Side-chain replacements in a nanobody against a Fido domain protein

The target is a Fido domain-containing protein from Nitrosopumilales, or possibly one domain of it: MIMSFFDGVLTPMDIIVVNRQFCEQLDEPYGLDDPEKLQEIVNEINSYNHLDDKEKAIQKACCLMAGLVFDQPFKNGNKRTSVAISLLLMRIHNYDIKGYKQEEKQKIFYELLENTMMKMEGDKTIRTDIEKFLRENITTI

The starting nanobody, numbered sequentially rather than by an antibody scheme: QVQLVESGGGLVQAEGSLRLSCLVSGDIPSKYVLGWYRQAPGKQREFVARINSKDGTSYADSVRGRFTISKDNSKKTLYLQMGSLQPEDTAVYYCRLQGDSNYWGQGTQVTVSS

This is the structural model for those sequences.
Amino acid sequence: MIMSFFDGVLTPMDIIVVNRQFCEQLDEPYGLDDPEKLQEIVNEINSYNHLDDKEKAIQKACCLMAGLVFDQPFKNGNKRTSVAISLLLMRIHNYDIKGYKQEEKQKIFYELLENTMMKMEGDKTIRTDIEKFLRENITTI
Amino acid sequence: QVQLVESGGGLVQAEGSLRLSCLVSGDIPSKYVLGWYRQAPGKQREFVARINSKDGTSYADSVRGRFTISKDNSKKTLYLQMGSLQPEDTAVYYCRLQGDSNYWGQGTQVTVSS
């Protein structure tokens, strides 16, 4: 289960493989309802490759979480996939979320994502609330 | 499991009105979003309107002022009231529930004749 974005370019298949594995592990139906939205998310993530490592970590994670949680291109596992891949993307750039293993931090984080899902189309806080959380909790590995 | 069944589609003349319904069955989470999407032949599926579990709503620019989304929690039914219909509104309309999982209905055809 090794992702192919070691060369710094993320692909939709990198995300699909992780989501499918989560669905299989929980015996949930896999499906990609909106492949074009997934491609748009991936294109935006890759557009951040010019930034320094801290900003890459923040912007890529924010884009992925916002995209998967609000637009939900997959049938199942959008939230779990967004968290897993976002953490991986941050760690590739030598960053992590402070205290993430703590149950209380995970609860706060998942509530943020649920609230993001419920926001109105075009609401700027879809991105800015996630970015604020990341900036407040980012740490070096 | 959740199931979504749309109804109320049909043929209507331009400037007419139509109301779509979506019956939601199964276990619905406390935090969710219900929405309407549409797909015209040869085009991508597009957002039309959404309403969240706290009754917050939003609309695509192309339908704002003409369409109204609502829900009746006691009947577990989502509605789309469509007014001032134009031929460009012709599409298959889909109901969607976003929560822990994504659920889509089978779609209902709306055809607006000139």

Every structure and effect on binding here is a model's prediction, presumably a reasonable guess but not a measurement.

Problem 1. The binder's Arg50, in CDR2, rests against target Phe70, hydrogen-bonds to the Met117 backbone and forms a salt bridge with Glu121. Could you say whether Arg50Asp is a favourable change?

Solution. No, it is predicted to be very unfavourable, and the starting design remains the parent, on which the next step builds. The variant cannot be placed reliably on the target. Aspartate is probably too short to reach arginine's partners, and its charge would repel target Glu121.

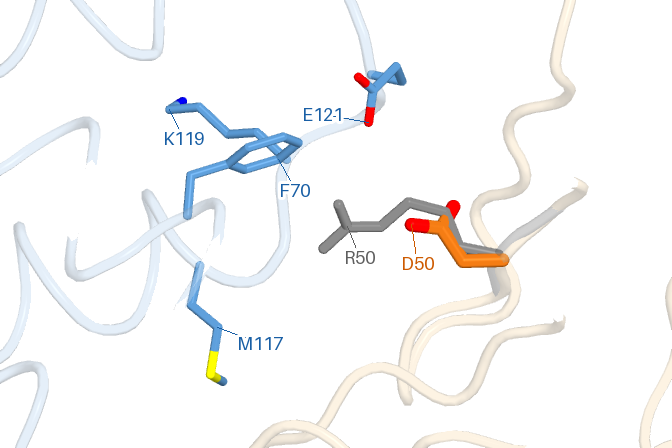
Arg50Asp laid onto the parent's pose, with the old side chain gray, the new one orange and target Phe70, Met117, Lys119 and Glu121 blue. These views use one predicted model apiece and draw its polar contacts as dashes; some don't hold up in repeat predictions, and the text doesn't count them.

Problem 2. Arg50Val/Ser101Tyr replaces the same arginine along with a CDR3 serine that hydrogen-bonds to target Asn76. Is predicted binding stronger or weaker?

Solution. Much weaker in the model, so the parent stays. No dependable binding arrangement emerges. Valine cannot supply arginine's polar bonds and tyrosine may crowd the target, but their effects cannot be separated.

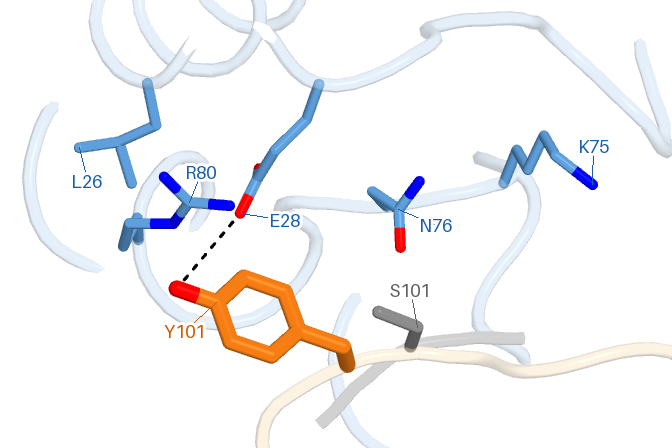
Ser101Tyr with target Leu26, Glu28, Lys75, Asn76 and Arg80.

Problem 3. The binder's Lys31, in CDR1, lies against target Glu114 and Met118, forming a salt bridge with the glutamate. Does Lys31Tyr make a stronger predicted binder than the parent, or a weaker one?

Solution. A far weaker one is predicted, and it is dropped. Its position on the target is uncertain, though losing the positive charge beside target Glu114 is a plausible cause.

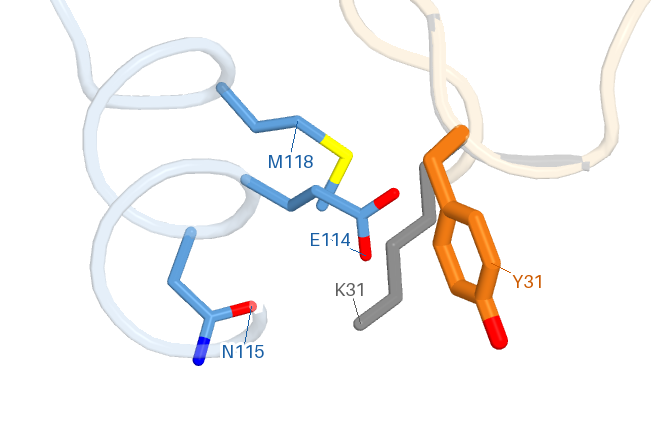
Lys31Tyr laid onto the parent's pose, near target Glu114, Asn115 and Met118.

Problem 4. The binder's Val33, in CDR1, nestles against target Met117 and Met118. True or false: with Val33His, predicted binding falls below the parent's.

Solution. True, the computed loss is large, and valine stays. Histidine still touches target Met118 and hydrogen-bonds to the backbones of Met117, Met118 and Lys119. However, binder Arg50 and Gln98 lose their bonds to the target backbone, and binder Lys31 its packing against target Glu114. The larger ring probably displaces its neighbours.

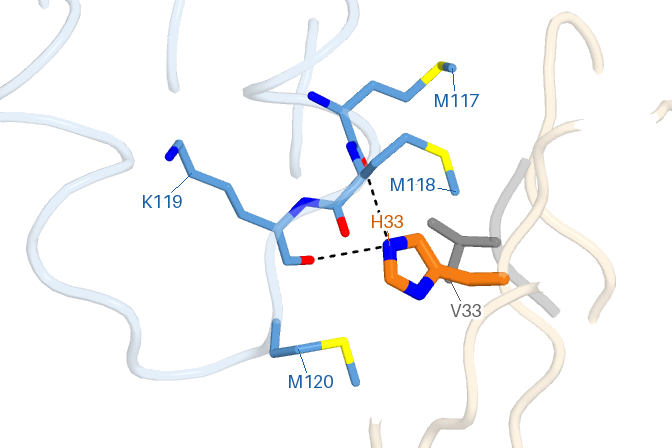
Val33His with target Met117, Met118, Lys119 and Met120.

Problem 5. Arg50Phe/Tyr103Glu replaces the arginine paired with target Glu121 and a CDR3 tyrosine that only grazes target Lys75. Does it improve or worsen predicted binding?

Solution. It greatly worsens modelled binding and is discarded. No trustworthy complex is found. Phenylalanine offers bulk without charge, which fits a need for arginine's polar tip, though Tyr103Glu may share the blame.

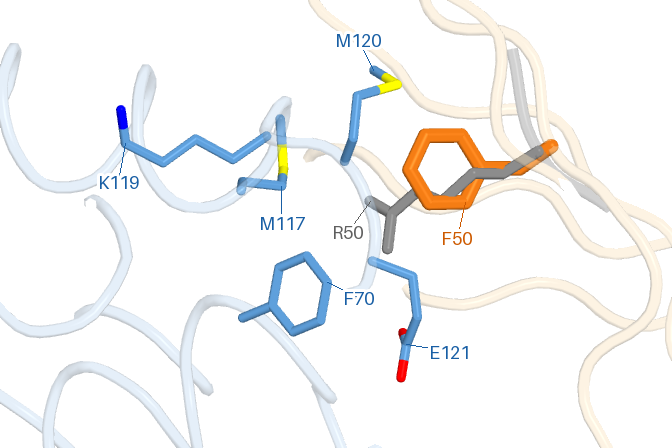
Arg50Phe with target Phe70, Met117, Lys119, Met120 and Glu121.

Problem 6. The binder's Pro29, in CDR1, has no lasting target contact, while its Ser58, in CDR2, touches target Met120 and hydrogen-bonds to the Glu121 backbone. Is Pro29Asp/Ser58Asp favourable?

Solution. No, it is predicted to be strongly unfavourable, and the parent stands. Asp58 still touches target Met120, but loses the hydrogen bond and puts a negative charge near Glu121. Binder Asp100 gains a salt bridge to target Lys79, yet framework Gln44 and Phe47 let go of target Glu36 and Glu121. Repulsion is a likely cause, although removing the proline may also matter.

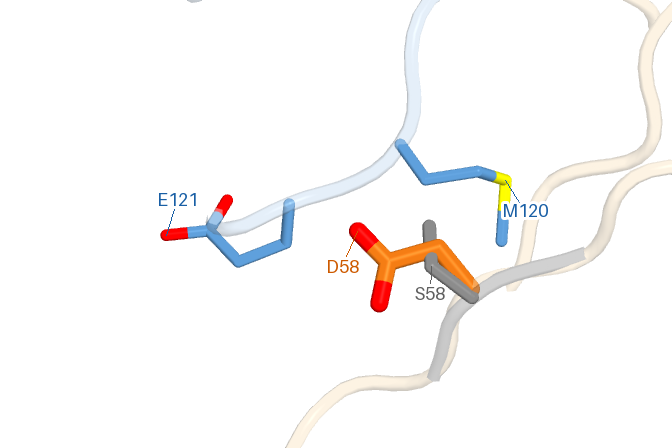
Ser58Asp near target Met120 and Glu121, with the parent laid onto the new pose.

Problem 7. In CDR2, Gly56 makes no consistent contact and Thr57 only brushes target Met120. Which better describes Gly56Ser/Thr57Ser: a stronger predicted binder than the parent, or a weaker one?

Solution. A stronger one, by prediction, and it becomes the parent. Binder Ser56 and Arg50 now both lean on target Met120, while Ser57 still only brushes it. Closer packing around this methionine may explain the gain, which belongs to the pair of replacements.

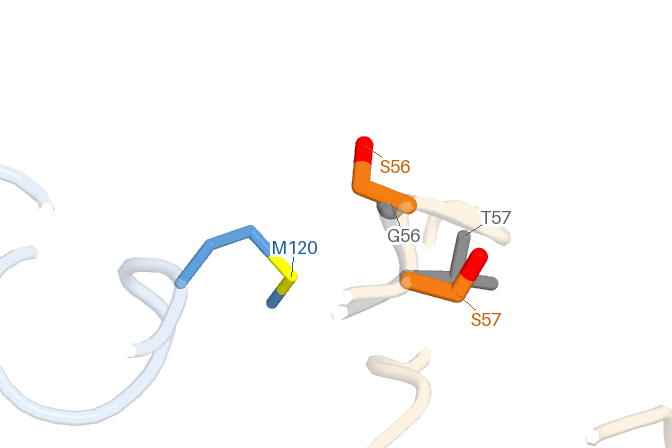
Gly56Ser/Thr57Ser with target Met120.

Problem 8. Lys31Thr replaces the CDR1 lysine that pairs with target Glu114 and touches Met118. True or false: the variant is expected to bind less well than the parent.

Solution. True, far less well in the model, so lysine stays. Threonine keeps touching both target residues but forms no salt bridge, suggesting that packing alone is insufficient here.

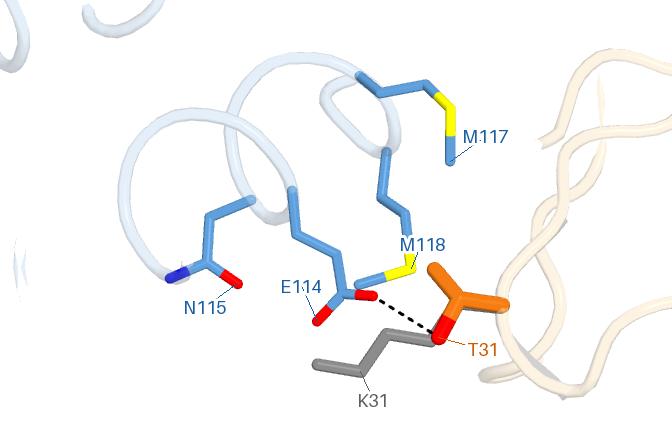
Lys31Thr with target Glu114, Asn115, Met117 and Met118.

Problem 9. Lys31Arg again replaces the salt-bridge partner of target Glu114. Can you tell whether it improves or worsens predicted binding?

Solution. Neither; it looks neutral in the model, and the parent is retained. Arginine lies against target Glu114 and Met118 but forms its salt bridge with Glu111. Together with steps 3 and 8, this suggests that a long, positive side chain matters more than which glutamate it reaches.

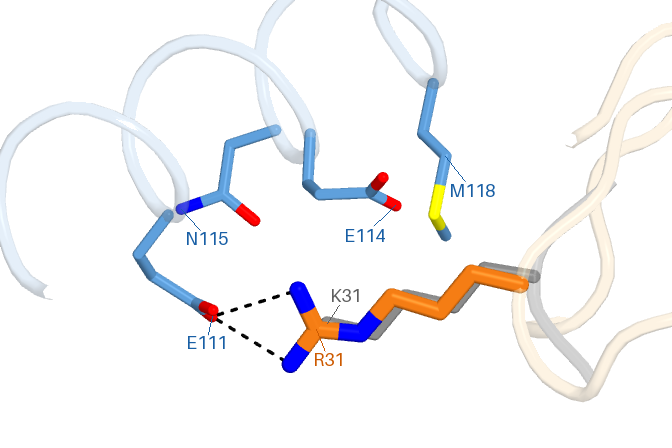
Lys31Arg with target Glu111, Glu114, Asn115 and Met118.

Problem 10. The binder's Ser101, in CDR3, hydrogen-bonds to Asn76 in a target loop. Would you call Ser101Asn favourable?

Solution. No, it is predicted to be unfavourable and is not kept. Asparagine preserves the bond and adds packing against target Asn76, while binder Asn102 gains packing against target Lys75. These contacts do not explain the loss.

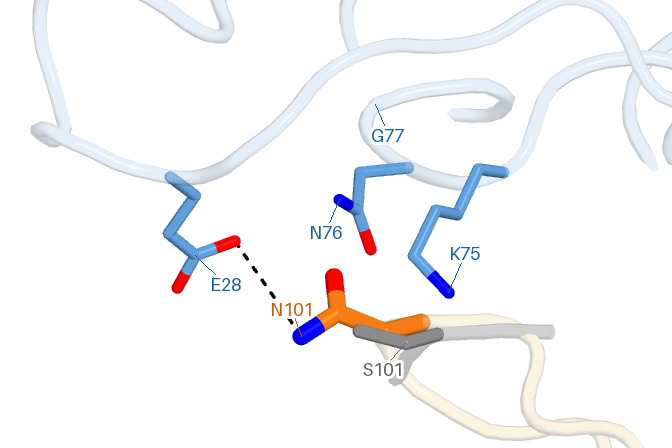
Ser101Asn with target Glu28, Lys75, Asn76 and Gly77.

Problem 11. The binder's Asn102, in CDR3, sits against target Gln72 and hydrogen-bonds to its side chain and backbone, to the Phe74 backbone and, through its own backbone, to Lys75. With Asn102Ser, is predicted binding stronger or weaker?

Solution. Stronger, as computed, and this variant becomes the parent. Serine retains only the backbone-to-backbone bond with target Lys75, so the contacts do not account for the gain. A smaller side chain may simply fit with less strain.

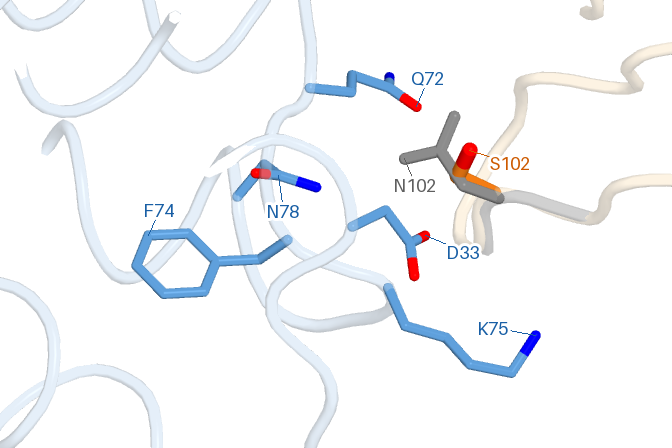
Asn102Ser with target Asp33, Gln72, Phe74, Lys75 and Asn78.

Problem 12. The binder's Ser58 touches target Met120 and bonds to the Glu121 backbone; its Gln98, in CDR3, touches target Gln72 and bonds to the Phe70 backbone. Does Ser58Asp/Gln98Trp give a stronger or a weaker predicted binder?

Solution. A much weaker one is expected, and it is set aside. Asp58 keeps serine's contacts this time. Trp98 lies against target Gln72 and Met117 but loses the Phe70 bond, which binder Arg50 picks up. In the framework, Gln44 shifts from target Glu36 to Pro35, Phe47 leaves target Glu121, and Arg45 nears the like-charged target Lys75. Either replacement could be tilting the binder, though the same framework contacts disappear in step 6, which also contains Ser58Asp.

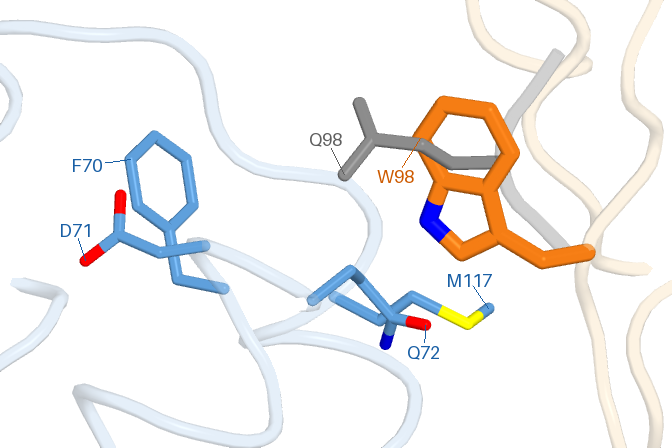
Gln98Trp with target Phe70, Asp71, Gln72 and Met117.

Problem 13. Ser58Ala changes only the CDR2 serine that meets target Met120 and the Glu121 backbone. True or false: predicted binding drops below the parent's.

Solution. True, the variant is modelled to bind less well and is dropped. Alanine keeps the contact with target Met120 but has no hydroxyl for the backbone hydrogen bond, which probably accounts for the loss.

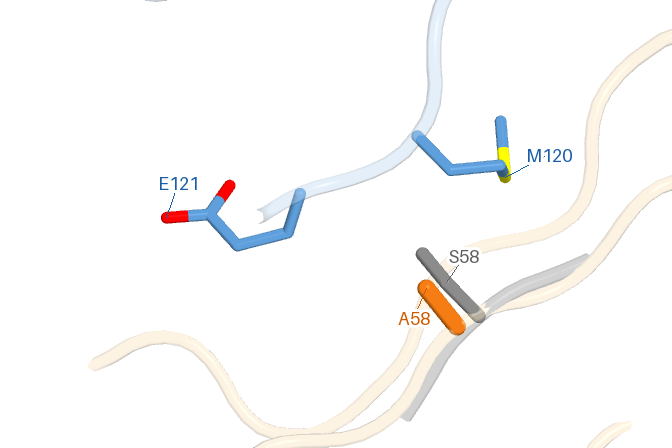
Ser58Ala with target Met120 and Glu121.

Problem 14. Ser58Asn puts an amide in place of the hydroxyl bonded to the backbone of target Glu121. Does it improve or worsen predicted binding?

Solution. It improves computed binding and is carried forward. Asparagine keeps serine's contacts and adds packing against target Glu121, while binder Arg50 gains a bond to the backbone of target Lys119. The neutral amide seems to fill more space while preserving the bond that alanine loses.

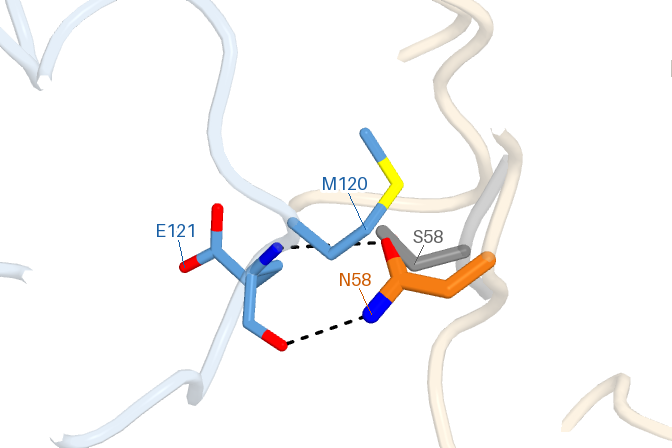
Ser58Asn with target Met120 and Glu121.

Problem 15. The binder's Tyr103, in CDR3, makes only glancing contact with target Lys75. Could you say whether Tyr103Phe is favourable?

Solution. It is predicted to be neutral, neither favourable nor harmful, so tyrosine stays. Phenylalanine makes the same faint contact, suggesting that the hydroxyl contributes little.

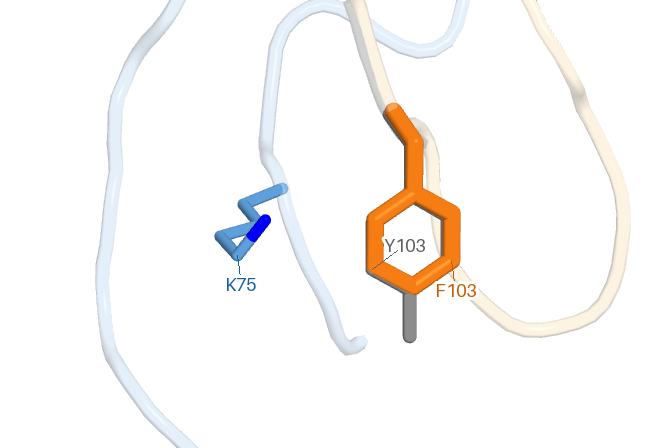
Tyr103Phe with target Lys75.

The best design carries Gly56Ser/Thr57Ser/Ser58Asn/Asn102Ser and is predicted to bind far better than the starting nanobody: QVQLVESGGGLVQAEGSLRLSCLVSGDIPSKYVLGWYRQAPGKQREFVARINSKDSSNYADSVRGRFTISKDNSKKTLYLQMGSLQPEDTAVYYCRLQGDSSYWGQGTQVTVSS

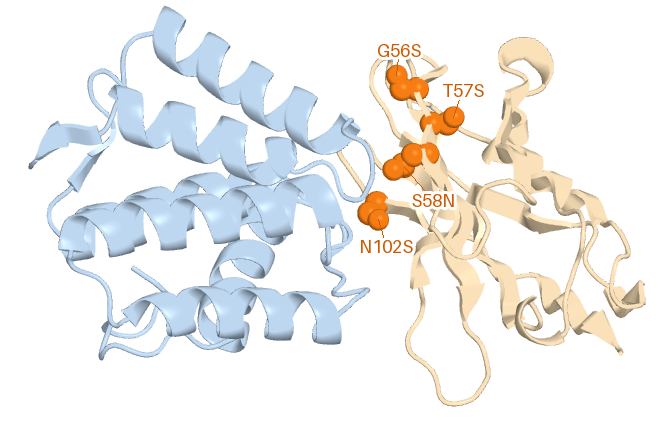
The final complex, with the target pale blue, the binder pale orange and the side chains that differ from the start as orange spheres.

The predictions favour a binder that meets this target's glutamates with long, positive side chains: lysine or arginine at position 31 for target Glu114 or Glu111, and arginine at 50 for target Glu121. Around target Met118 and Met120, they favour a compact valine at 33, the serine pair at 56 and 57, and a neutral hydrogen-bonding residue at 58, where asparagine is the best of those tried.

In CDR3, the favoured design keeps Arg96 and Gln98 bonded to the target backbone from Phe70 to Gln72, with small serines at 101 and 102 beside target Asn76 and Lys75. Position 103 accepts tyrosine or phenylalanine. The predictions argue against removing the charge at 31 or 50, histidine at 33, alanine at 58 and asparagine at 101. They also disfavour the combinations containing aspartate at 58, in which framework Gln44 and Phe47 lose their partners. Extra contacts at one position do not by themselves promise better predicted binding.